# Shaping a nanobody against a Bacillus acyl carrier protein

Target, a Bacillus acyl carrier protein: MEDSLSKAVLDIISSFDGVNIGSEQVDFNKQLINYGVDSITFIKIIVKIENEFKIEIDDSVLNQNSLSTIQNIVKYLKNNVHEGRI

Starting nanobody, the binder: QVQLQESGGGVVGPGGSLRLACAFSGRTSRLEAVAWFRQTPGEERDFVAAIDLRDGSTSYGDFVEGRFTITRDNAKNTVNLQMNFLKPEDTADYYCAASYSYPPDTIEIYWGQGTQVTVSS

Here is the predicted structure of the unmutated complex.
């Protein structure tokens, strides 16, 4: 069962043209490039995540291939966006 | 070690034109795409335009409405954004971003520092 953060991330990623995640079981560890996320779409996904979650992802994270899967994105958000944490 | 530098920003009146350039240096053989985004202080970053450097395909944000054109200049190692018919709402910091692919599955994003465009009467 996916948590609400995982669902939000999946919804963002699947909203882009050319992304083929499908309606079946989703492999959160599959590389985004293998779901049809090309380089332009990846940039758009990152920006949309920053907008939706009101965060700015550090350049050091963006330059290290740290967000190449759904799971990596969800994990990053759990560590950097926390409701009730001030 | 990829570096991006925007240029061409400035102040123009409504209906004016500006041409932004995104200059990229360092190793460019794995550069796959360049995109422009814009942001006013306190607001979300908006997609402006993108070009896929492998096949030349382009895309634009809806607010562009045919007024902007993104092109590649291979001789100068730049991607340019021609902005025509500028409106006050186009006032923003404009940023270029570049994506690099390192097979089999690595994608890295590099951002420039931004160039200010101000459209005021």
């Amino acid at each position: 069962m996916e948590d609400s953060l995982s669902k939000a991330v999946l919804d963002i990623i699947s909203s882009f043209d050319g992304v083929n995640i499908g309606s079946e079981q989703v492999d959160f560890n599959k590389q985004l490039i293998n779901y049809g996320v090309d380089s332009i779409t990846f940039i758009k996904i990152i920006v949309k995540i920053e907008n939706e979650f009101k965060i700015e992802i550090d350049d050091s994270v963006l330059n290290q291939n740290s967000l190449s899967t759904i799971q990596n994105i969800v994990k990053y958000l759990k560590n950097n966006v926390h409701e009730g944490r001030i | 070690q990829v570096q991006l530098q925007e240029s061409g920003g400035g102040v123009v009146g409504p209906g004016g034109s500006l041409r932004l350039a995104c200059a990229f240096s360092g190793r460019t053989s794995r550069l796959e795409a360049v995109a422009w985004f814009r942001q006013t202080p306190g607001e979300e970053r908006d997609f402006v335009a993108a070009i896929d450097l492998r096949d030349g395909s382009t895309s634009y944000g809806d607010f562009v409405e045919g007024r902007f054109t993104i092109t590649r200049d291979n001789a100068k190692n730049t991607v340019n954004l021609q902005m025509n018919f500028l409106k006050p709402e186009d006032t923003a910091d404009y940023y270029c971003a570049a994506s690099y692919s390192y097979p089999p599955d690595t994608i890295e994003i590099y951002w420039g520092q931004g160039t200010q465009v101000t459209v005021s009467s």

The site centred on a target helix bearing Ser39 and the hydrophobic Ile40, Phe42, Ile43, Ile46 and Val47. The binder's framework covered one end, with Phe37 and Trp111 against target Val47 and Arg45 in a salt bridge with target Glu50. Its binding loops, CDR1 to CDR3, gathered around the other end, and CDR3 reached across to target Leu62, Asn63 and Asn65.

Every structure here was predicted, and every outcome was computed from those structures rather than measured. Numbering runs sequentially along each chain, without an antibody scheme.

## The loops around target Ser39 and Asn65

Trial 1 put aspartate in place of Thr106 and glycine in place of Glu108, both in CDR3. The threonine had hydrogen-bonded to target Asn65, and the glutamate had rested against target Asn63. The predicted affinity marked an improvement over the starting design, and both edits entered the running best. Asp106 kept the bond, Gly108 only grazed target Leu62, and binder Ser99 lost a hydrogen bond to target Ser39. Glycine may have let the loop settle more comfortably, but neither edit was tested alone.

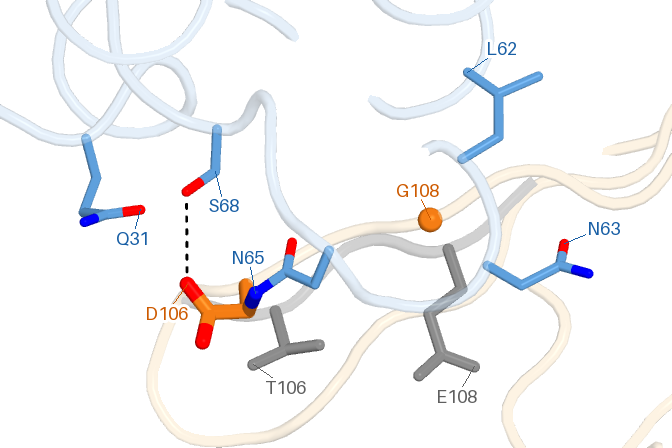
Aspartate in place of Thr106 and glycine in place of Glu108, with old side chains gray, new ones orange, and target residues including Leu62, Asn63 and Asn65 blue. In every panel, a dashed line is a polar contact in that particular model; the text counts only contacts that most of the models share.

Trial 2 combined arginine in place of Glu32, phenylalanine in place of Tyr100 and threonine in place of Ile107. Glu32, in CDR1, had hydrogen-bonded to target Ser39 and Tyr100 to the backbone of target Asn63, while Ile107 had lain against target Ser39 and Phe42. Relative to the running best, these edits greatly weakened the predicted association. No reliable pose emerged, though altering two bonding side chains and a hydrophobic one together was plausibly too costly.

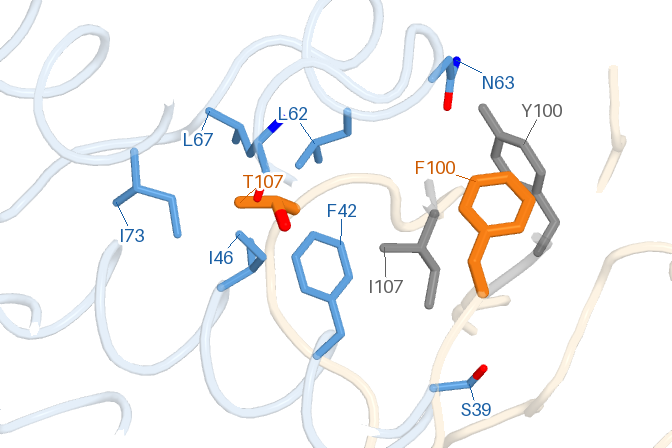
Phenylalanine in place of Tyr100 and threonine in place of Ile107, laid onto the earlier pose beside target Ser39, Phe42 and Asn63.

Trial 3 put valine in place of Ser99, a CDR3 residue that touched target Ser39 and Ile43 and hydrogen-bonded to the former's backbone. The variant's computed affinity came out behind the running best. Valine touched the same residues, but binder Ala33 lost contact with target Ser39, as did binder Ala97 with target Ile43. In this version of the loop, the serine's bond was probably worth more than added hydrophobic surface.

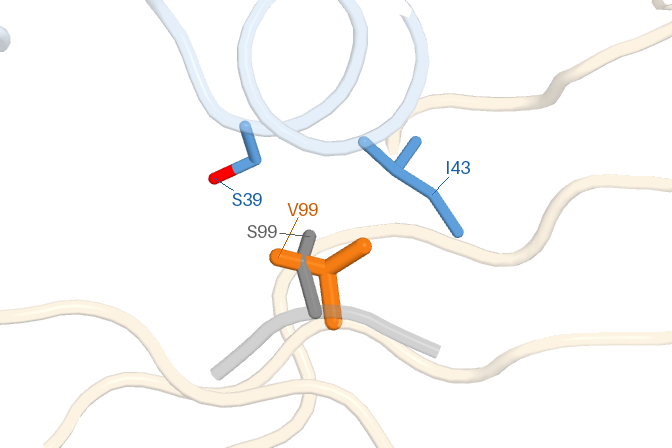
Valine in place of Ser99, beside target Ser39 and Ile43.

Trial 4 introduced asparagine in place of Arg54, in CDR2, and glutamate in place of Tyr102, in CDR3. The arginine had only brushed target Ser39, and the tyrosine had no consistent partner. The prediction placed the pair below the running best. Neither new residue held a contact, and hydrogen bonds vanished from binder Glu32 to target Ser39 and from binder Ile109 to target Leu62. This suggested an indirect effect through loop shape or added negative charge.

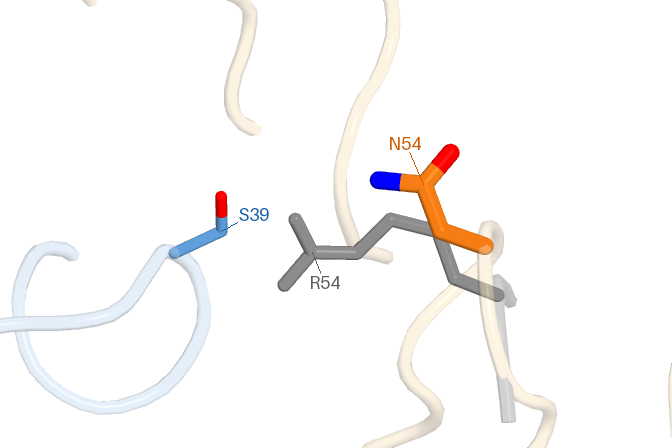
Asparagine in place of Arg54, near target Ser39.

Trial 5 put isoleucine in place of Glu32 and histidine in place of Tyr100, the hydrogen-bond partners of target Ser39 and Asn63 respectively. Predicted affinity showed a decline from the running best. Both bonds went, leaving simple contact at position 32 and a faint one at 100. Binder Ser99 gained a bond to target Ser39, but binder Glu44 lost its salt bridge to target Lys54. The polar losses probably outweighed the gain.

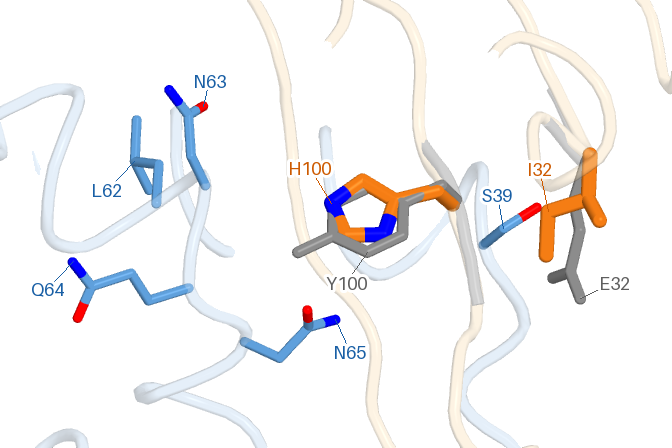
Isoleucine in place of Glu32 and histidine in place of Tyr100, with target Ser39, Asn63 and Asn65.

## The surface around target Ile40 and Ile43

Trial 6 put asparagine in place of Ala33 and tryptophan in place of Ala97. The first alanine had sat against target Ser39 and Ile40, the second against target Ile43. Relative to the running best, the edits sharply weakened the modelled association. The binder could not be placed with confidence, perhaps because larger side chains had no room against the helix.

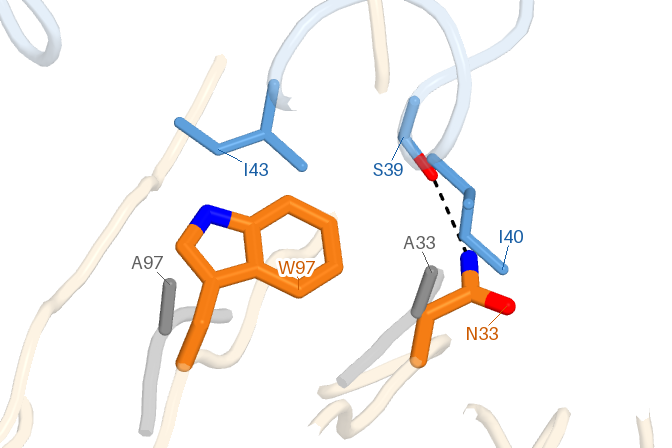
Asparagine in place of Ala33 and tryptophan in place of Ala97, with target Ser39, Ile40 and Ile43.

Trial 7 combined phenylalanine in place of Ala35, alanine in place of Ile107 and valine in place of Ile109. Ala35 had scarcely reached target Ile43. Both isoleucines had touched target Phe42, with Ile109 also meeting target Ile43, Ile46 and Leu62. Expected affinity came out far behind the running best. Without a trustworthy pose the cause stayed uncertain, but the edits may have crowded one spot while hollowing out the hydrophobic centre.

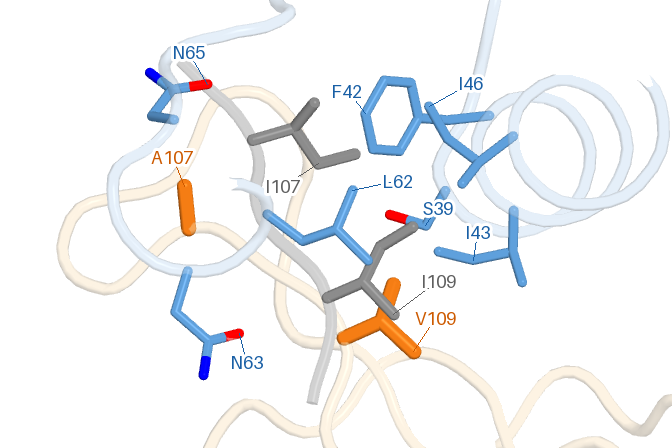
Alanine in place of Ile107 and valine in place of Ile109, with target Phe42, Ile43, Ile46 and Leu62.

Trial 8 brought phenylalanine in place of Ile51, proline in place of Ala98 and tryptophan in place of Tyr110. The first two positions had skimmed target Ile40 and Ile43 respectively, and Tyr110 had leaned on target Asn63. The computation put this variant far below the running best. No dependable pose was available to explain why, although proline could have distorted the strand leading into CDR3.

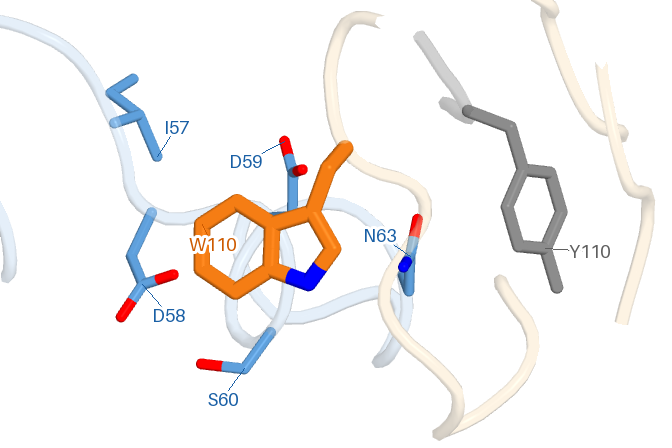
Tryptophan in place of Tyr110, laid onto the earlier pose near target Asp59, Ser60 and Asn63.

Trial 9 put methionine in place of both Ile51 and Tyr100, and serine in place of Asp105. Ile51 had grazed target Ile40, Tyr100 had bonded to target Asn63, and Asp105 had touched target Gln31. Predicted affinity showed no real departure from the running best, and the edits were not kept. Met51 remained marginal, Met100 had no stable partner, and Ser105 hydrogen-bonded to target Gln31. One bond may have offset the other.

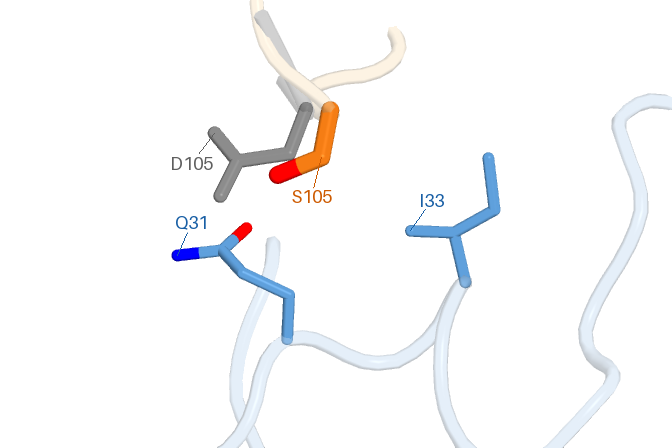
Serine in place of Asp105, beside target Gln31 and Ile33.

Trial 10 put isoleucine in place of Ala50, a CDR2 residue resting on target Ile40. Relative to the running best, the edit weakened the predicted association. Isoleucine kept that contact and others appeared elsewhere, but binder Ala33, Phe47 and Ala97 parted from target Ser39, Lys44 and Ile43 respectively. The extra bulk probably shifted the binder on the helix.

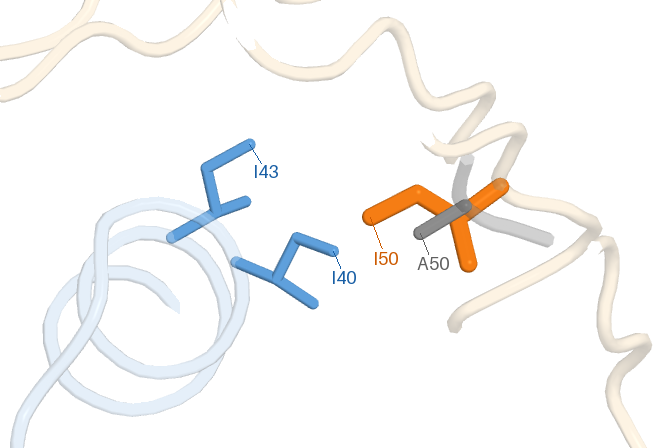
Isoleucine in place of Ala50, beside target Ile40 and Ile43.

## CDR3 and CDR1 beside target Ser39 and Phe42

Trial 11 combined histidine in place of Tyr100, arginine in place of Ser101 and phenylalanine in place of Ile107. Tyr100 had bonded to target Asn63, Ser101 had lacked a regular partner, and Ile107 had touched target Ser39 and Phe42 while its backbone bonded to target Asn65. The variant's predicted affinity came out ahead, and all three edits joined the running best.

His100 hydrogen-bonded to target Asn65, as did the backbones of binder Tyr102 and Asp106, and Arg101 met target Ile33. Phe107 spread across target Leu32, Ile33, Val37, Asp38, Ser39 and Phe42, with a backbone bond to target Ser68. The ring appeared to fill a largely hydrophobic patch that isoleucine had only partly covered, though its share of the gain was not isolated.

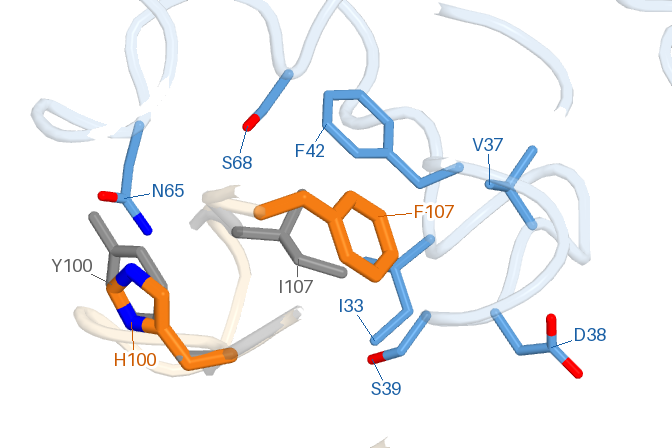
Phenylalanine in place of Ile107 and histidine in place of Tyr100, with target Ile33, Val37, Phe42 and Asn65.

Trial 12 tested isoleucine in place of Glu32 alone, where the glutamate still hydrogen-bonded to target Ser39. The prediction placed it below the running best. Isoleucine touched the serine without bonding, and binder His100 and Asp106 lost their bonds to target Asn65. The target's hydroxyl seemed to need a partner able to accept a hydrogen bond.

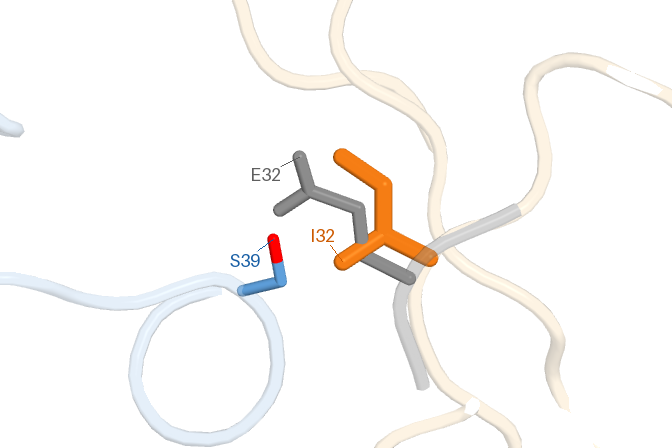
Isoleucine in place of Glu32, beside target Ser39.

Trial 13 put tyrosine in place of His100, the partner of target Asn65, and leucine in place of Phe107, which had covered the patch around target Ile33 and Phe42. Computed affinity declined from the running best. Tyr100 bonded through its backbone to target Ser39. Leu107 made backbone bonds to target Asn65 but lay against only target Phe42 and Ser68. Reduced coverage of the patch was a likely cause, although either edit could have contributed.

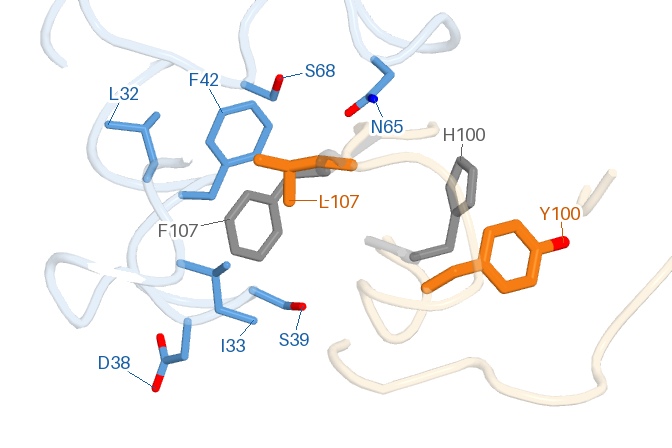
Tyrosine in place of His100 and leucine in place of Phe107, with target Ile33, Ser39, Phe42 and Asn65.

Trial 14 again put valine in place of Ser99, which now touched target Ser39 and Ile43 without a hydrogen bond. Relative to the running best, the edit strengthened the predicted association, and it was carried forward. Valine kept both contacts. Binder His100 switched its bond from target Asn65 to Asn63, binder Tyr102 also reached target Asn63, and binder Asp106 bonded to target Ser66, while binder Ala97 and Arg101 each lost a contact.

The same edit had lost ground in trial 3. With no serine bond left to sacrifice, valine's hydrophobic fit against target Ile43 probably became a net gain.

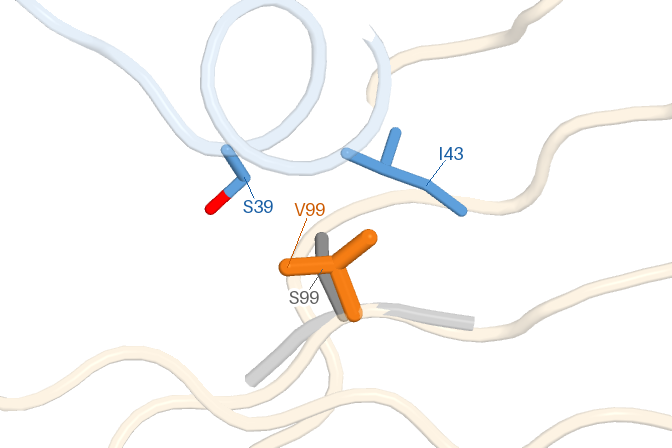
Valine in place of Ser99, with target Ser39 and Ile43.

## CDR3 between the helix and target Asn63

Trial 15 combined glutamine in place of Val99, tryptophan in place of His100 and methionine in place of Ile109. Val99 had touched target Ser39 and Ile43, His100 had bonded to target Asn63, and Ile109 had nestled among target Phe42, Ile43, Ile46 and Leu62. Modelled affinity came out far behind the running best. Gln99 added a bond to target Ser39 and Met109 kept the same neighbours, but Trp100 made only glancing contact, and binder Tyr102, Asp106 and Phe107 each lost an interaction. The longer side chains may have unsettled the loop.

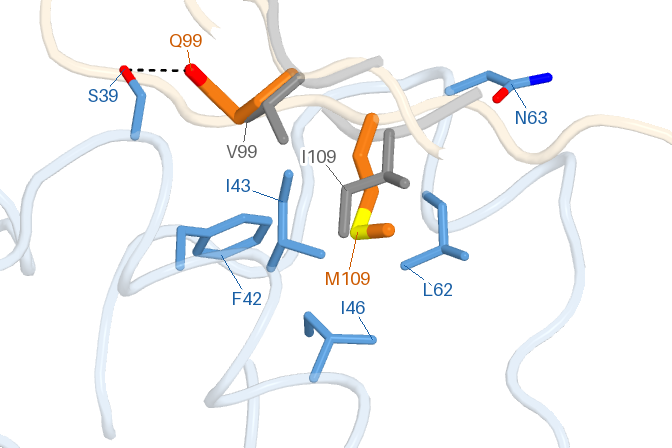
Glutamine in place of Val99 and methionine in place of Ile109, with target Ser39, Phe42, Ile43 and Leu62.

Trial 16 put phenylalanine in place of Tyr102, which lay against target Asn63. The computation placed it about level with the running best, so tyrosine stayed. Phenylalanine made the same contact, suggesting that the hydroxyl added little.

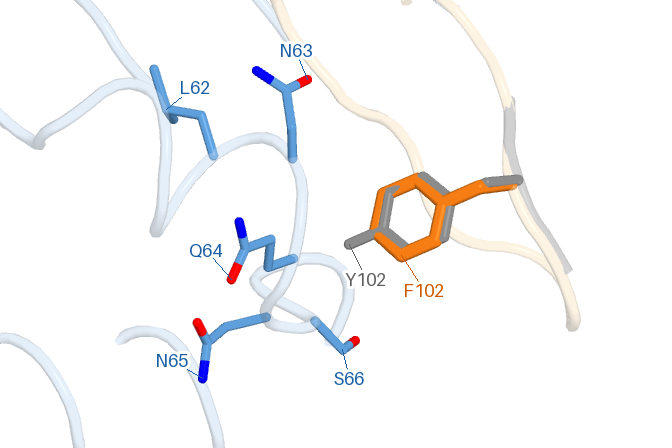
Phenylalanine in place of Tyr102, near target Asn63, Gln64 and Asn65.

Trial 17 put tyrosine in place of Ile109, in the target's hydrophobic pocket by Ile46 and Leu62, and aspartate in place of Tyr110, which touched target Asn63. Predicted affinity fell from that of the running best. Tyr109 kept the pocket contacts and hydrogen-bonded to the backbone of target Ile57, whereas Asp110 found no lasting partner. The lost aromatic contact or a strained fit in the pocket could have been responsible.

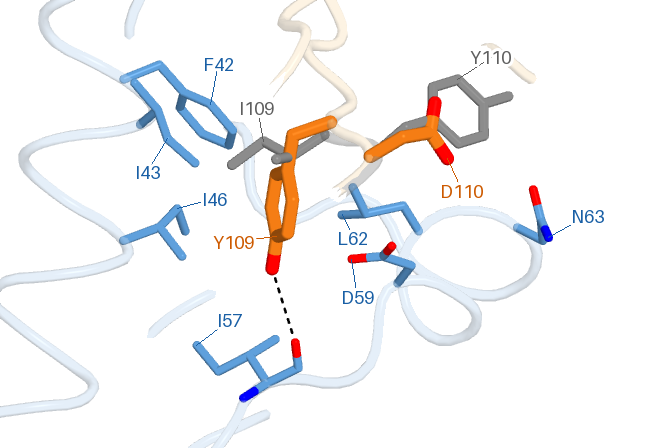
Tyrosine in place of Ile109 and aspartate in place of Tyr110, with target Ile46, Ile57, Leu62 and Asn63.

Trial 18 put glycine in place of Ala50, which touched target Ile40, and isoleucine in place of Phe107, which spanned the target patch from Ile33 to Phe42. Relative to the running best, the pair weakened the expected association. Gly50 hardly reached target Ile40, Ile107 lay against only target Phe42 and Ser68, and binder His100 and Asp106 lost hydrogen bonds. Both edits removed nonpolar surface, which probably loosened the fit.

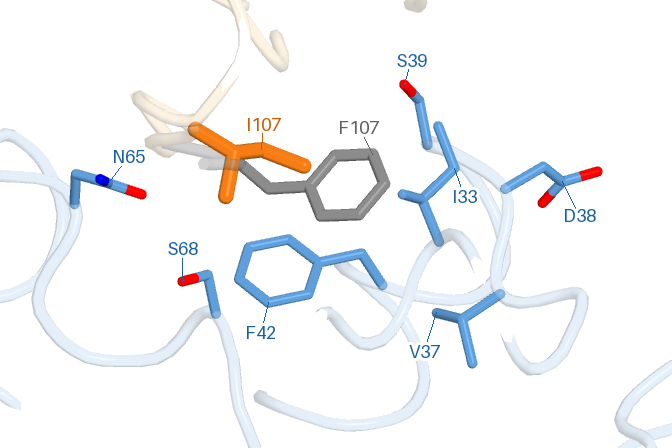
Isoleucine in place of Phe107, with target Ile33, Val37, Phe42 and Ser68.

## The whole interface

The best design overall came from trial 14 and was predicted to bind far better than the start. It carried Val99, His100, Arg101, Asp106, Phe107 and Gly108, all in CDR3.

Final design: QVQLQESGGGVVGPGGSLRLACAFSGRTSRLEAVAWFRQTPGEERDFVAAIDLRDGSTSYGDFVEGRFTITRDNAKNTVNLQMNFLKPEDTADYYCAAVHRYPPDDFGIYWGQGTQVTVSS

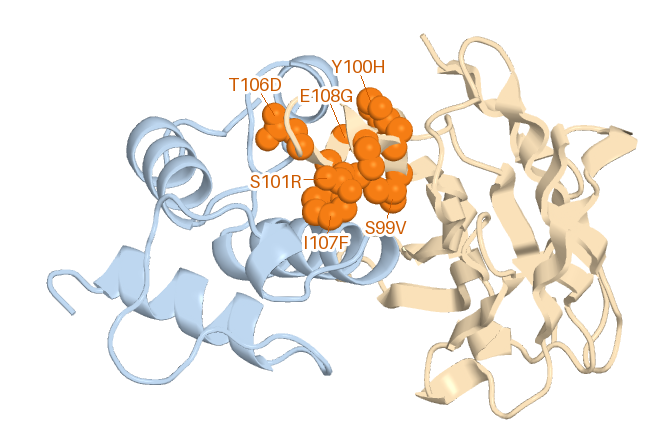
The final complex, with the target pale blue, the binder pale orange, and side chains that differ from the start as orange spheres.

The predictions favored hydrophobic cover for the target helix: an aromatic ring at binder position 107 for the target's Ile33, Val37 and Phe42 patch, isoleucine at 109 for the neighbouring pocket, and valine at 99 once the surrounding loop had changed. The binder's unedited framework residues Phe37, Arg45, Phe47 and Trp111 held the rest of the helix. At the polar rim, the favored design paired binder Glu32, His100 and Asp106 with target Ser39, Asn63 and Ser66 respectively, while binder position 102 accepted either tyrosine or phenylalanine.

The predictions disfavored isoleucine at binder positions 32 and 50, where glutamate and alanine fared best. On the less certain evidence of combined edits, they also argued against enlarging the binder's alanines at 33, 35 and 97, placing proline at 98, shrinking 107, or replacing Ile109 and Tyr110.